A surface crowded with carboxylates is awkward to recognize, because every charge that a binder covers gives up water and needs compensation. The site on this archaeal DUF7718 domain-containing protein posed that problem in the form of a glutamate-rich helix, set beside strands that offered leucines, basic side chains and exposed backbone. The binder was a nanobody. All structures and binding effects described here were computed, and none has been tested by experiment.

Target sequence: MGMKEIYVKDLDLGHKRRLIKKLYKVKKSKEYPIGLKFCIQYLYQRNDEWLEIVRIDNYLHQNKPGTHIHLFNKEQVKREELTFKEAEIRAEETAEKIIGFLEGEKNGKD

Starting nanobody: QVQLVESGGGLVQAEGSLRLSCLVSGDTESIGPAGWYRQAPGKQREFVARILESGLTVYADSVRGRFTISKDNSKKTLYLQMGSLQPEDTAVYYCRLIDIDDYWGQGTQVTVSS

Structure prediction before any mutation:
């Protein structure tokens, strides 16, 4: 409520990668003290299915404000305060490490 | 207001080398995540290489070990060093800067003769 889109982008990076960036201006509050709400999603395609490898957002999740990092196949959420730009960088770097592990483990076992 | 200009393309013999440059101009403080793509005649544009903010690199399988992507933030220039070139590397090569907006260069032709 009171949320204004600054931009939403869904970028095809090629090589089965996709980057979704969402940035909104919201009313400043204790949940959003800087007045920004954002989500970065880095997706990887396997077997015609887009998998969310990394998601970083500052959405109110359960009962805590602040920035949360969600990793593929991990149920625990990591917390680290990041700006929107820092979150983008972290998401891409973390996702490529995870993808490299997934693809390297597959190739290495054969 | 970001502009990308590729240079360094040309005609080269098979097994040869070529270095592409992409000059980034406009309102950016550094080269963010950036990459090279290529389009051969009659084919769809395909990924070649990408370099992340940290310097981590990602390559298509067809070029790994032969091509090297790099950047020089002080010169705002992205590079693609291409070695062991083969005729199937013939294509128009495009640089891409992934920022708030998605920017592409005009392309530079690389032709590898056998």
């Amino acid at each position: 409520m009171g949320m204004k889109e600054i931009y939403v982008k869904d970028l095809d990076l090629g090589h089965k990668r996709r980057l979704i960036k969402k940035l909104y201006k919201v009313k400043k509050s204790k949940e959003y003290p800087i007045g920004l709400k954002f989500c970065i999603q880095y997706l990887y395609q396997r077997n015609d299915e887009w998998l969310e490898i990394v998601r970083i957002d500052n959405y109110l999740h359960q009962n805590k404000p602040g920035t949360h990092i969600h990793l593929f196949n991990k149920e625990q959420v990591k917390r680290e305060e990041l700006t929107f730009k820092e979150a983008e960088i972290r998401a891409e770097e973390t996702a490529e490490k995870i993808i490299g592990f997934l693809e390297g483990e597959k190739n290495g076992k054969d | 207001q970001v502009q990308l200009v590729e240079s360094g393309g040309g005609l080269v013999q098979a097994e040869g080398s070529l270095r592409l440059s992409c000059l980034v101009s406009g309102d950016t403080e550094s080269i963010g995540p950036a990459g090279w793509y290529r389009q051969a005649p009659g084919k769809q544009r395909e990924f070649v290489a990408r370099i992340l903010e940290s310097g981590l690199t990602v390559y298509a399988d067809s070029v790994r070990g032969r091509f090297t992507i790099s950047k020089d933030n002080s010169k705002k220039t992205l590079y693609l060093q291409m070695g062991s070139l083969q005729p199937e590397d013939t294509a128009v090569y495009y640089c891409r800067l992934i920022d708030i907006d998605d920017y592409w260069g005009q392309g530079t032709q690389v032709t590898v003769s056998s």

Residues are numbered sequentially along each chain, not by an antibody scheme. In the starting model, the nanobody's CDR2 loop lay along the helix, while CDR3 and the framework residues Y37 and F47 met the strands and an adjoining loop. Each variant was made from the best design so far, called the reference, and compared with it.

The swap S54Y, in CDR2, made the nanobody less likely to bind, by the model. The serine had hydrogen-bonded to the target's E93 through both backbone and side chain. A tyrosine holds its hydroxyl much farther out and may not have fitted so close to the helix, but the variant's placement was too uncertain to show this. It was dropped.

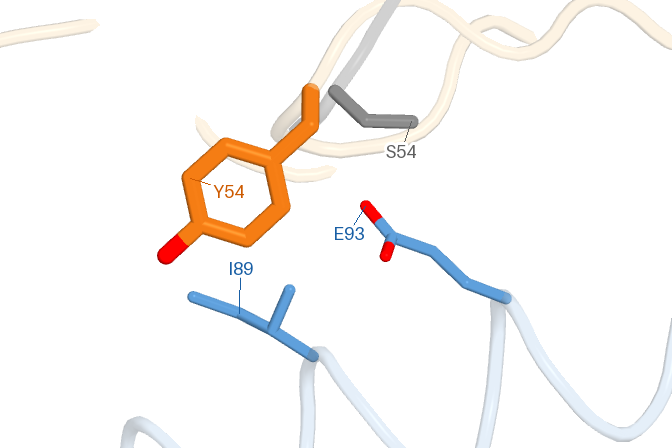
S54Y laid onto the earlier design's pose near the target's I89 and E93, with the old side chain gray, the new one orange and target residues blue. Dashes in these pictures mark polar contacts in a single prediction; a bond that most other predictions lack is treated as absent in the text.

With R96M and D99K together in CDR3, predicted binding became far less likely. The binder's R96 had hydrogen-bonded to the backbone of the target's D12, and D99 had used its own backbone to bond to the target's K21. Methionine cannot replace arginine as a donor, and the new lysine may have been repelled by the target's K21 and K85. No reliable complex emerged to separate these possibilities, and neither swap was kept.

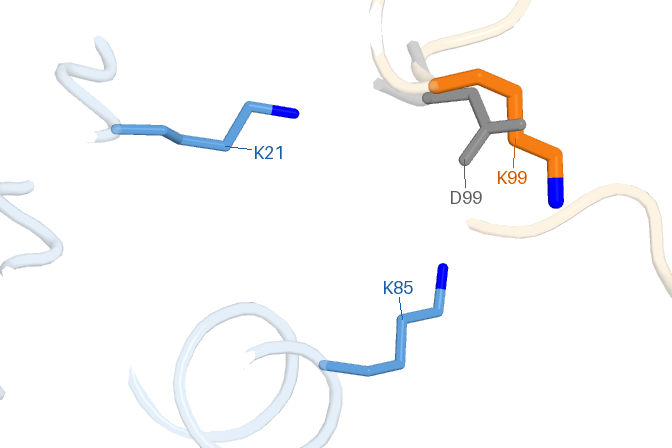
D99K laid onto the earlier design's pose, with the target's K21 and K85.

L52P, in CDR2, also left the nanobody much less likely to bind in the model, and was discarded. The leucine had rested against the target's E92, E93 and E96, whose methylene groups offer some nonpolar surface. Proline has less reach and constrains the backbone, so it may have spoiled that fit or the shape of the loop. The model could not settle on a binding position.

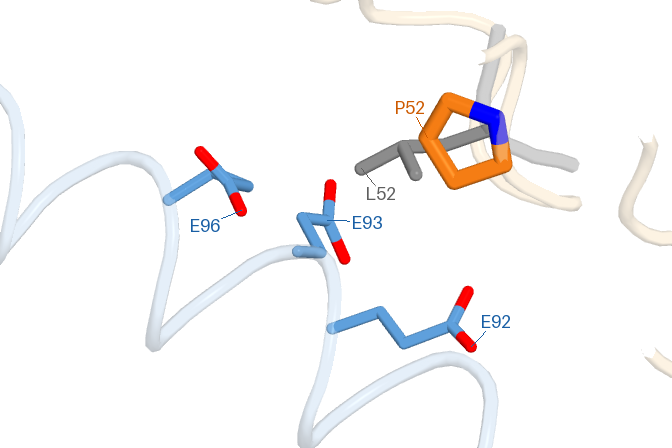
L52P, with the target's E92, E93 and E96.

The CDR3 swap D101N raised the modelled likelihood of binding and became the reference. The aspartate had only grazed the target's K9, and the asparagine made no consistent contact, although the binder's L56 now touched the target's K97. Shedding a negative charge may have helped near so acidic a site, but the local contacts did not explain the gain.

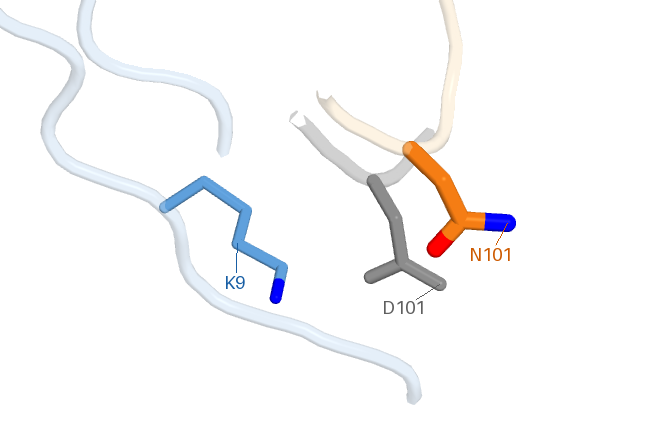
D101N, with the target's K9.

A variant combining P33S in CDR1 with V58I in CDR2 was more likely to bind, by the model, and both swaps were carried forward. Where proline had by then only brushed the target's E92, serine gave it a hydrogen bond. Isoleucine lay against the target's E96 as valine had, while the binder's L52 lost touch with E92. A hydroxyl suits a carboxylate, and a larger aliphatic group might cover more surface, but neither swap was tried alone.

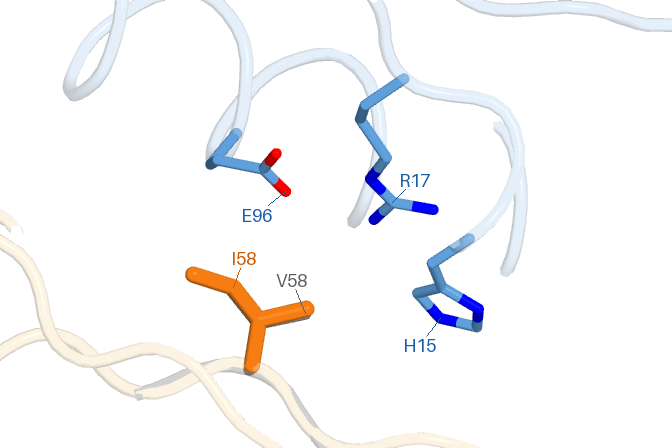
V58I, with the target's H15, R17 and E96.

S33T with D102E, in CDR1 and CDR3 respectively, made binding far less likely in the prediction, so the reference stood. Threonine kept the hydrogen bond to the target's E92, and glutamate kept the aspartate's contact with the target's L11. Elsewhere, the binder's R50 lost a salt bridge to E92, and its Y59 lost a backbone hydrogen bond to the target's H15. New contacts from R50 to the target's L13 and from D99 to the target's K85 did not compensate. Even these conservative swaps seemed to have shifted the fit of other residues.

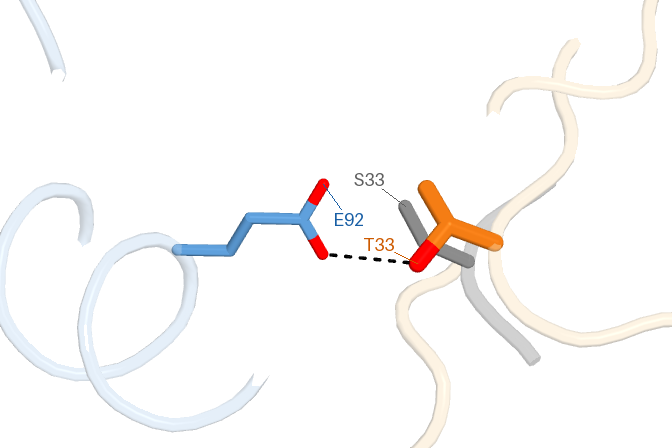
S33T, with the target's E92.

After E53Y in CDR2, the nanobody was about as likely to bind as before, by the model, and the swap was not adopted. Like the glutamate, tyrosine leaned on the target's I89 and made a backbone hydrogen bond to the target's E93. The binder's D99 also gained a salt bridge to the target's K85. Backbone bonding and modest nonpolar contact are within the reach of either residue, which may explain the tolerance.

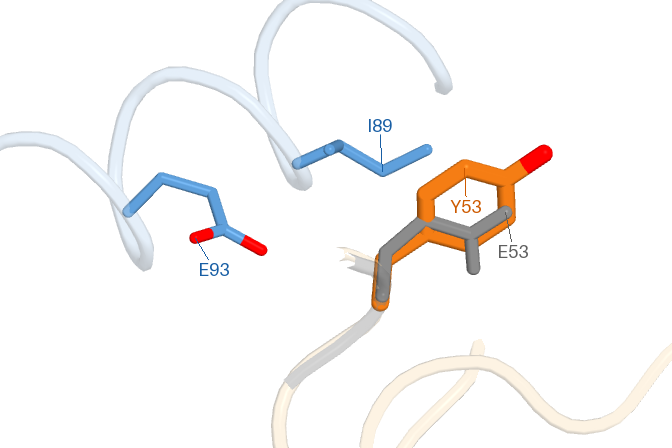
E53Y, with the target's I89 and E93.

Pairing L52Y in CDR2 with D99S in CDR3 lowered the predicted chance of binding, and both were set aside. Serine preserved the backbone bond to the target's K21 and removed a negative charge from beside the target's E88. Tyrosine hydrogen-bonded to the target's Y42 and E96, but the binder's R50 lost its own bonds to those same residues. The new hydroxyl appeared to have taken over partners that were already satisfied.

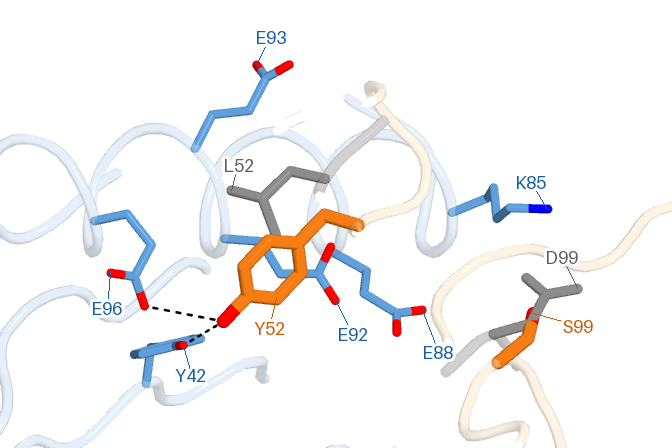
L52Y and D99S, with the target's Y42, K85, E88, E92, E93 and E96.

The variant carrying S33R and L52N was less likely to bind, by the model, and was not kept. Arginine replaced serine's hydrogen bond with salt bridges to the target's E88 and E92, but also came near the positive K21. Asparagine touched the target's E92 and gave up leucine's contacts with E93 and E96. The binder's S54 and D99 lost their backbone bonds, and its Y37 no longer nestled against the target's L13. The added ion pairs apparently could not make up for losses across both helix and strands.

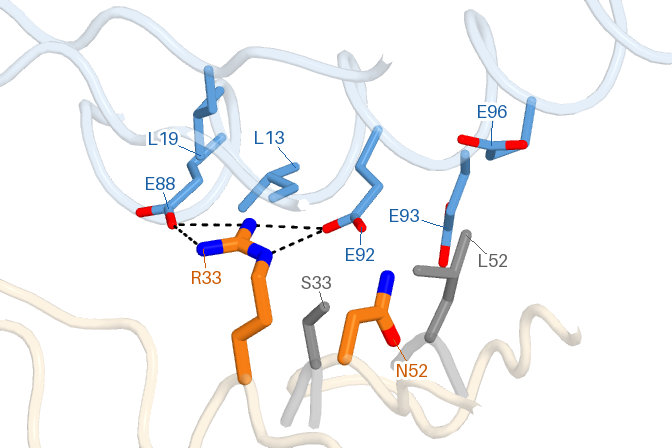
S33R and L52N, with the target's L13, L19, E88, E92, E93 and E96.

Y59Q, in CDR2, left the modelled likelihood of binding essentially unchanged, and the reference kept its tyrosine. That residue had bonded through its backbone to the target's H15, whereas glutamine made only glancing contact there. Neither the ring nor that bond seemed to contribute much.

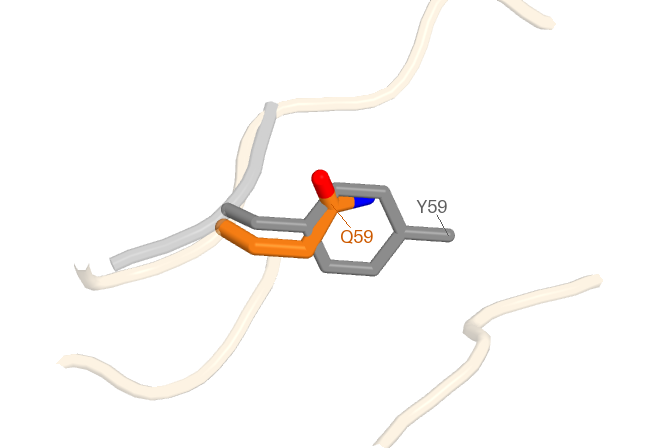
Y59Q, with no target residue close enough to be drawn.

When L52Y was combined with E53L, the model judged the nanobody far less likely to bind, and the pair was rejected. Tyrosine again bonded to the target's Y42 and E96 as the binder's R50 let go of them. Leucine maintained contact with the target's I89, but positions 53 and 54 of the binder both lost their backbone bonds to the target's E93. This suggested a poorer seating of CDR2 on the helix, although the share of each swap was unclear.

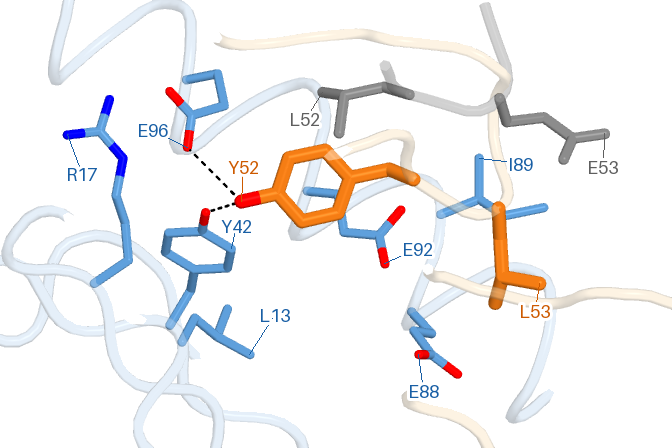
L52Y and E53L, with the target's L13, R17, Y42, E88, I89, E92 and E96.

I100T, in CDR3, gave a variant that the model found more likely to bind, and it became the reference. Isoleucine had made backbone hydrogen bonds to the target's Y7 and K21. Threonine retained the bond to Y7, lost the one to K21, and hydrogen-bonded to the target's E88. Being branched like isoleucine, it probably preserved the local shape while offering the carboxylate a polar partner.

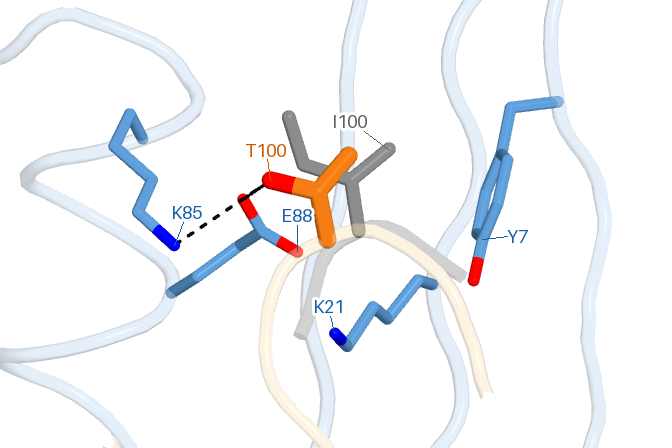
I100T, with the target's Y7, K21, K85 and E88.

Made alone on this reference, L52Y sharply reduced the predicted likelihood of binding and was dropped. Tyrosine once more bonded to the target's Y42 and E96. The binder's R50 lost its hydrogen bond to the former and its salt bridge to the latter, and its E53 lost the backbone bond to the target's E93. Fresh contacts by the binder's R50, S54 and L56 did not offset this. The tyrosine was therefore enough to cause the rearrangement, and leucine's advantage probably lay in covering the helix without competing with the arginine.

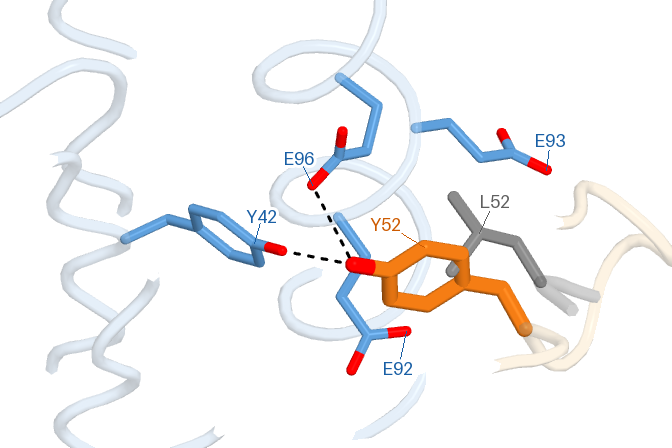
L52Y, with the target's Y42, E92, E93 and E96.

S54G together with R96V was far less likely to bind, by the model, and went no further. Glycine removed the hydroxyl that had bonded to the target's E93, and valine removed the donor to the backbone of the target's D12. Weakened attachment on both helix and strand was a plausible cause, but the variant could not be placed dependably.

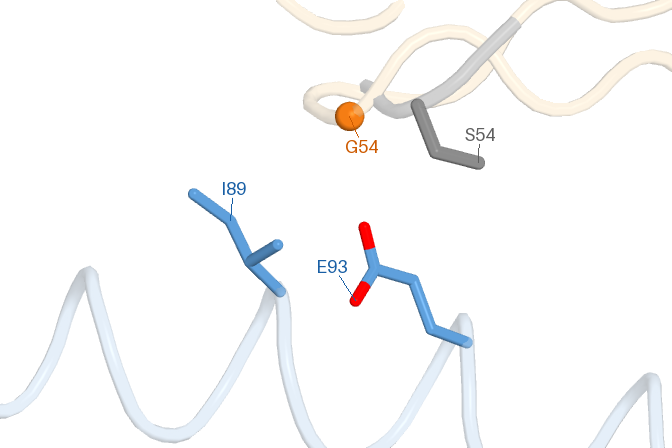
S54G, with the target's I89 and E93.

For the CDR3 pair T100S and D102M, the computed prospect of binding fell steeply, leaving the reference in place. Serine reproduced neither of threonine's bonds to the target's Y7 and E88, and methionine left the target's L11, which the binder's N101 touched instead. Both new residues merely skimmed the target's K9. The loop seemed to have slipped, though which swap moved it was unknown.

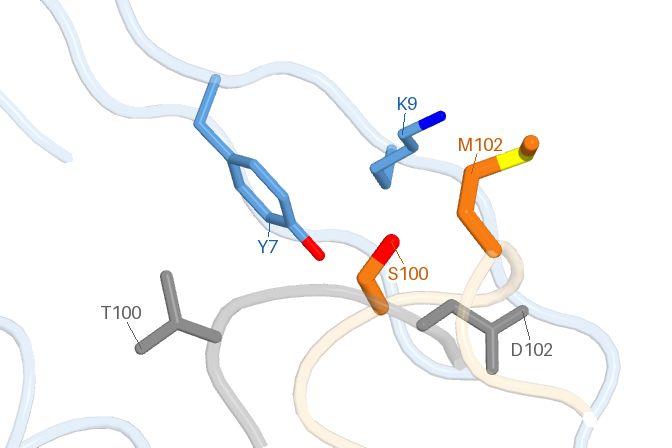
T100S and D102M, with the old binder laid onto the new pose beside the target's Y7 and K9.

R50V with R96N, in CDR2 and CDR3, made the nanobody much less likely to bind according to the model, and neither was retained. Despite lying near the target's positive R17, the binder's R50 had bonded to Y42 and formed salt bridges with E92 and E96, none of which a valine side chain can do. Asparagine may have been too short to reach the backbone of the target's D12. With no trustworthy structure for the variant, these explanations remained inferences.

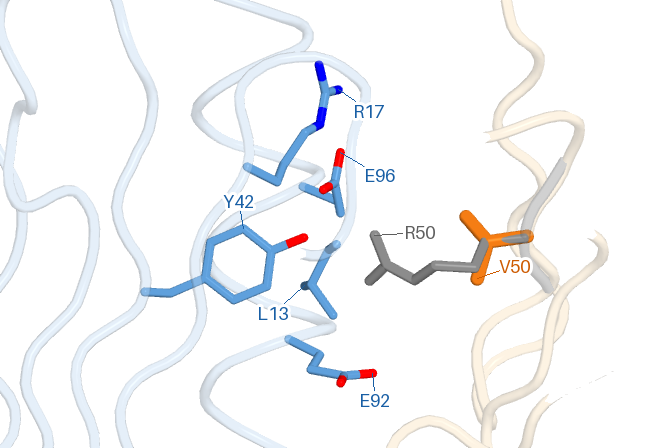
R50V laid onto the earlier design's pose, with the target's L13, R17, Y42, E92 and E96.

The best design overall carried P33S, V58I, I100T and D101N. By the model, it was far more likely to bind than the starting nanobody, and its interface was predicted with confidence.

Final nanobody: QVQLVESGGGLVQAEGSLRLSCLVSGDTESIGSAGWYRQAPGKQREFVARILESGLTIYADSVRGRFTISKDNSKKTLYLQMGSLQPEDTAVYYCRLIDTNDYWGQGTQVTVSS

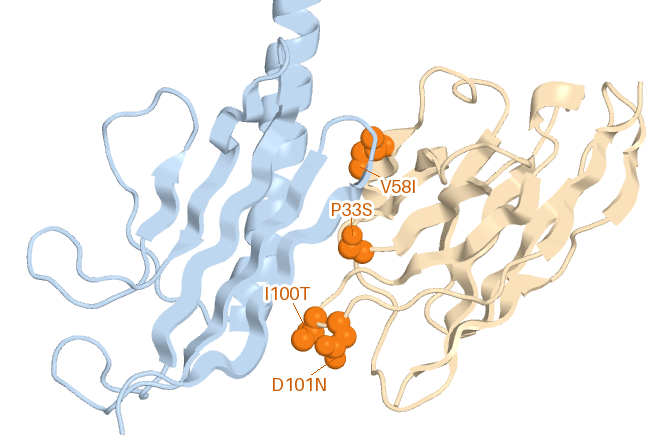
The whole final complex, with the target pale blue, the binder pale orange and the side chains that differ from the start as orange spheres.

Along the target's helix, the predictions favored small hydroxyl-bearing side chains facing the glutamates: the binder's S33 at E92, S54 at E93 and T100 at E88. They also favored R50 linking the target's Y42, E92 and E96, accompanied by aliphatic residues at binder positions 52 and 58. On the strand side, the binder's Y37 and I98 covered L13, F47 met G14 and H15, D102 lay against L11, and D99 engaged K21 and K85. The binder's R96 bonded to the backbone of D12, and every variant lacking it fared much worse, although it was never swapped alone.

Binder position 101 did better with a neutral amide than an acid, while 53 tolerated tyrosine and 59 tolerated glutamine. The predictions argued against tyrosine at 54, against proline or tyrosine at 52, and more generally against new hydrogen bonds or salt bridges gained at the expense of an existing network.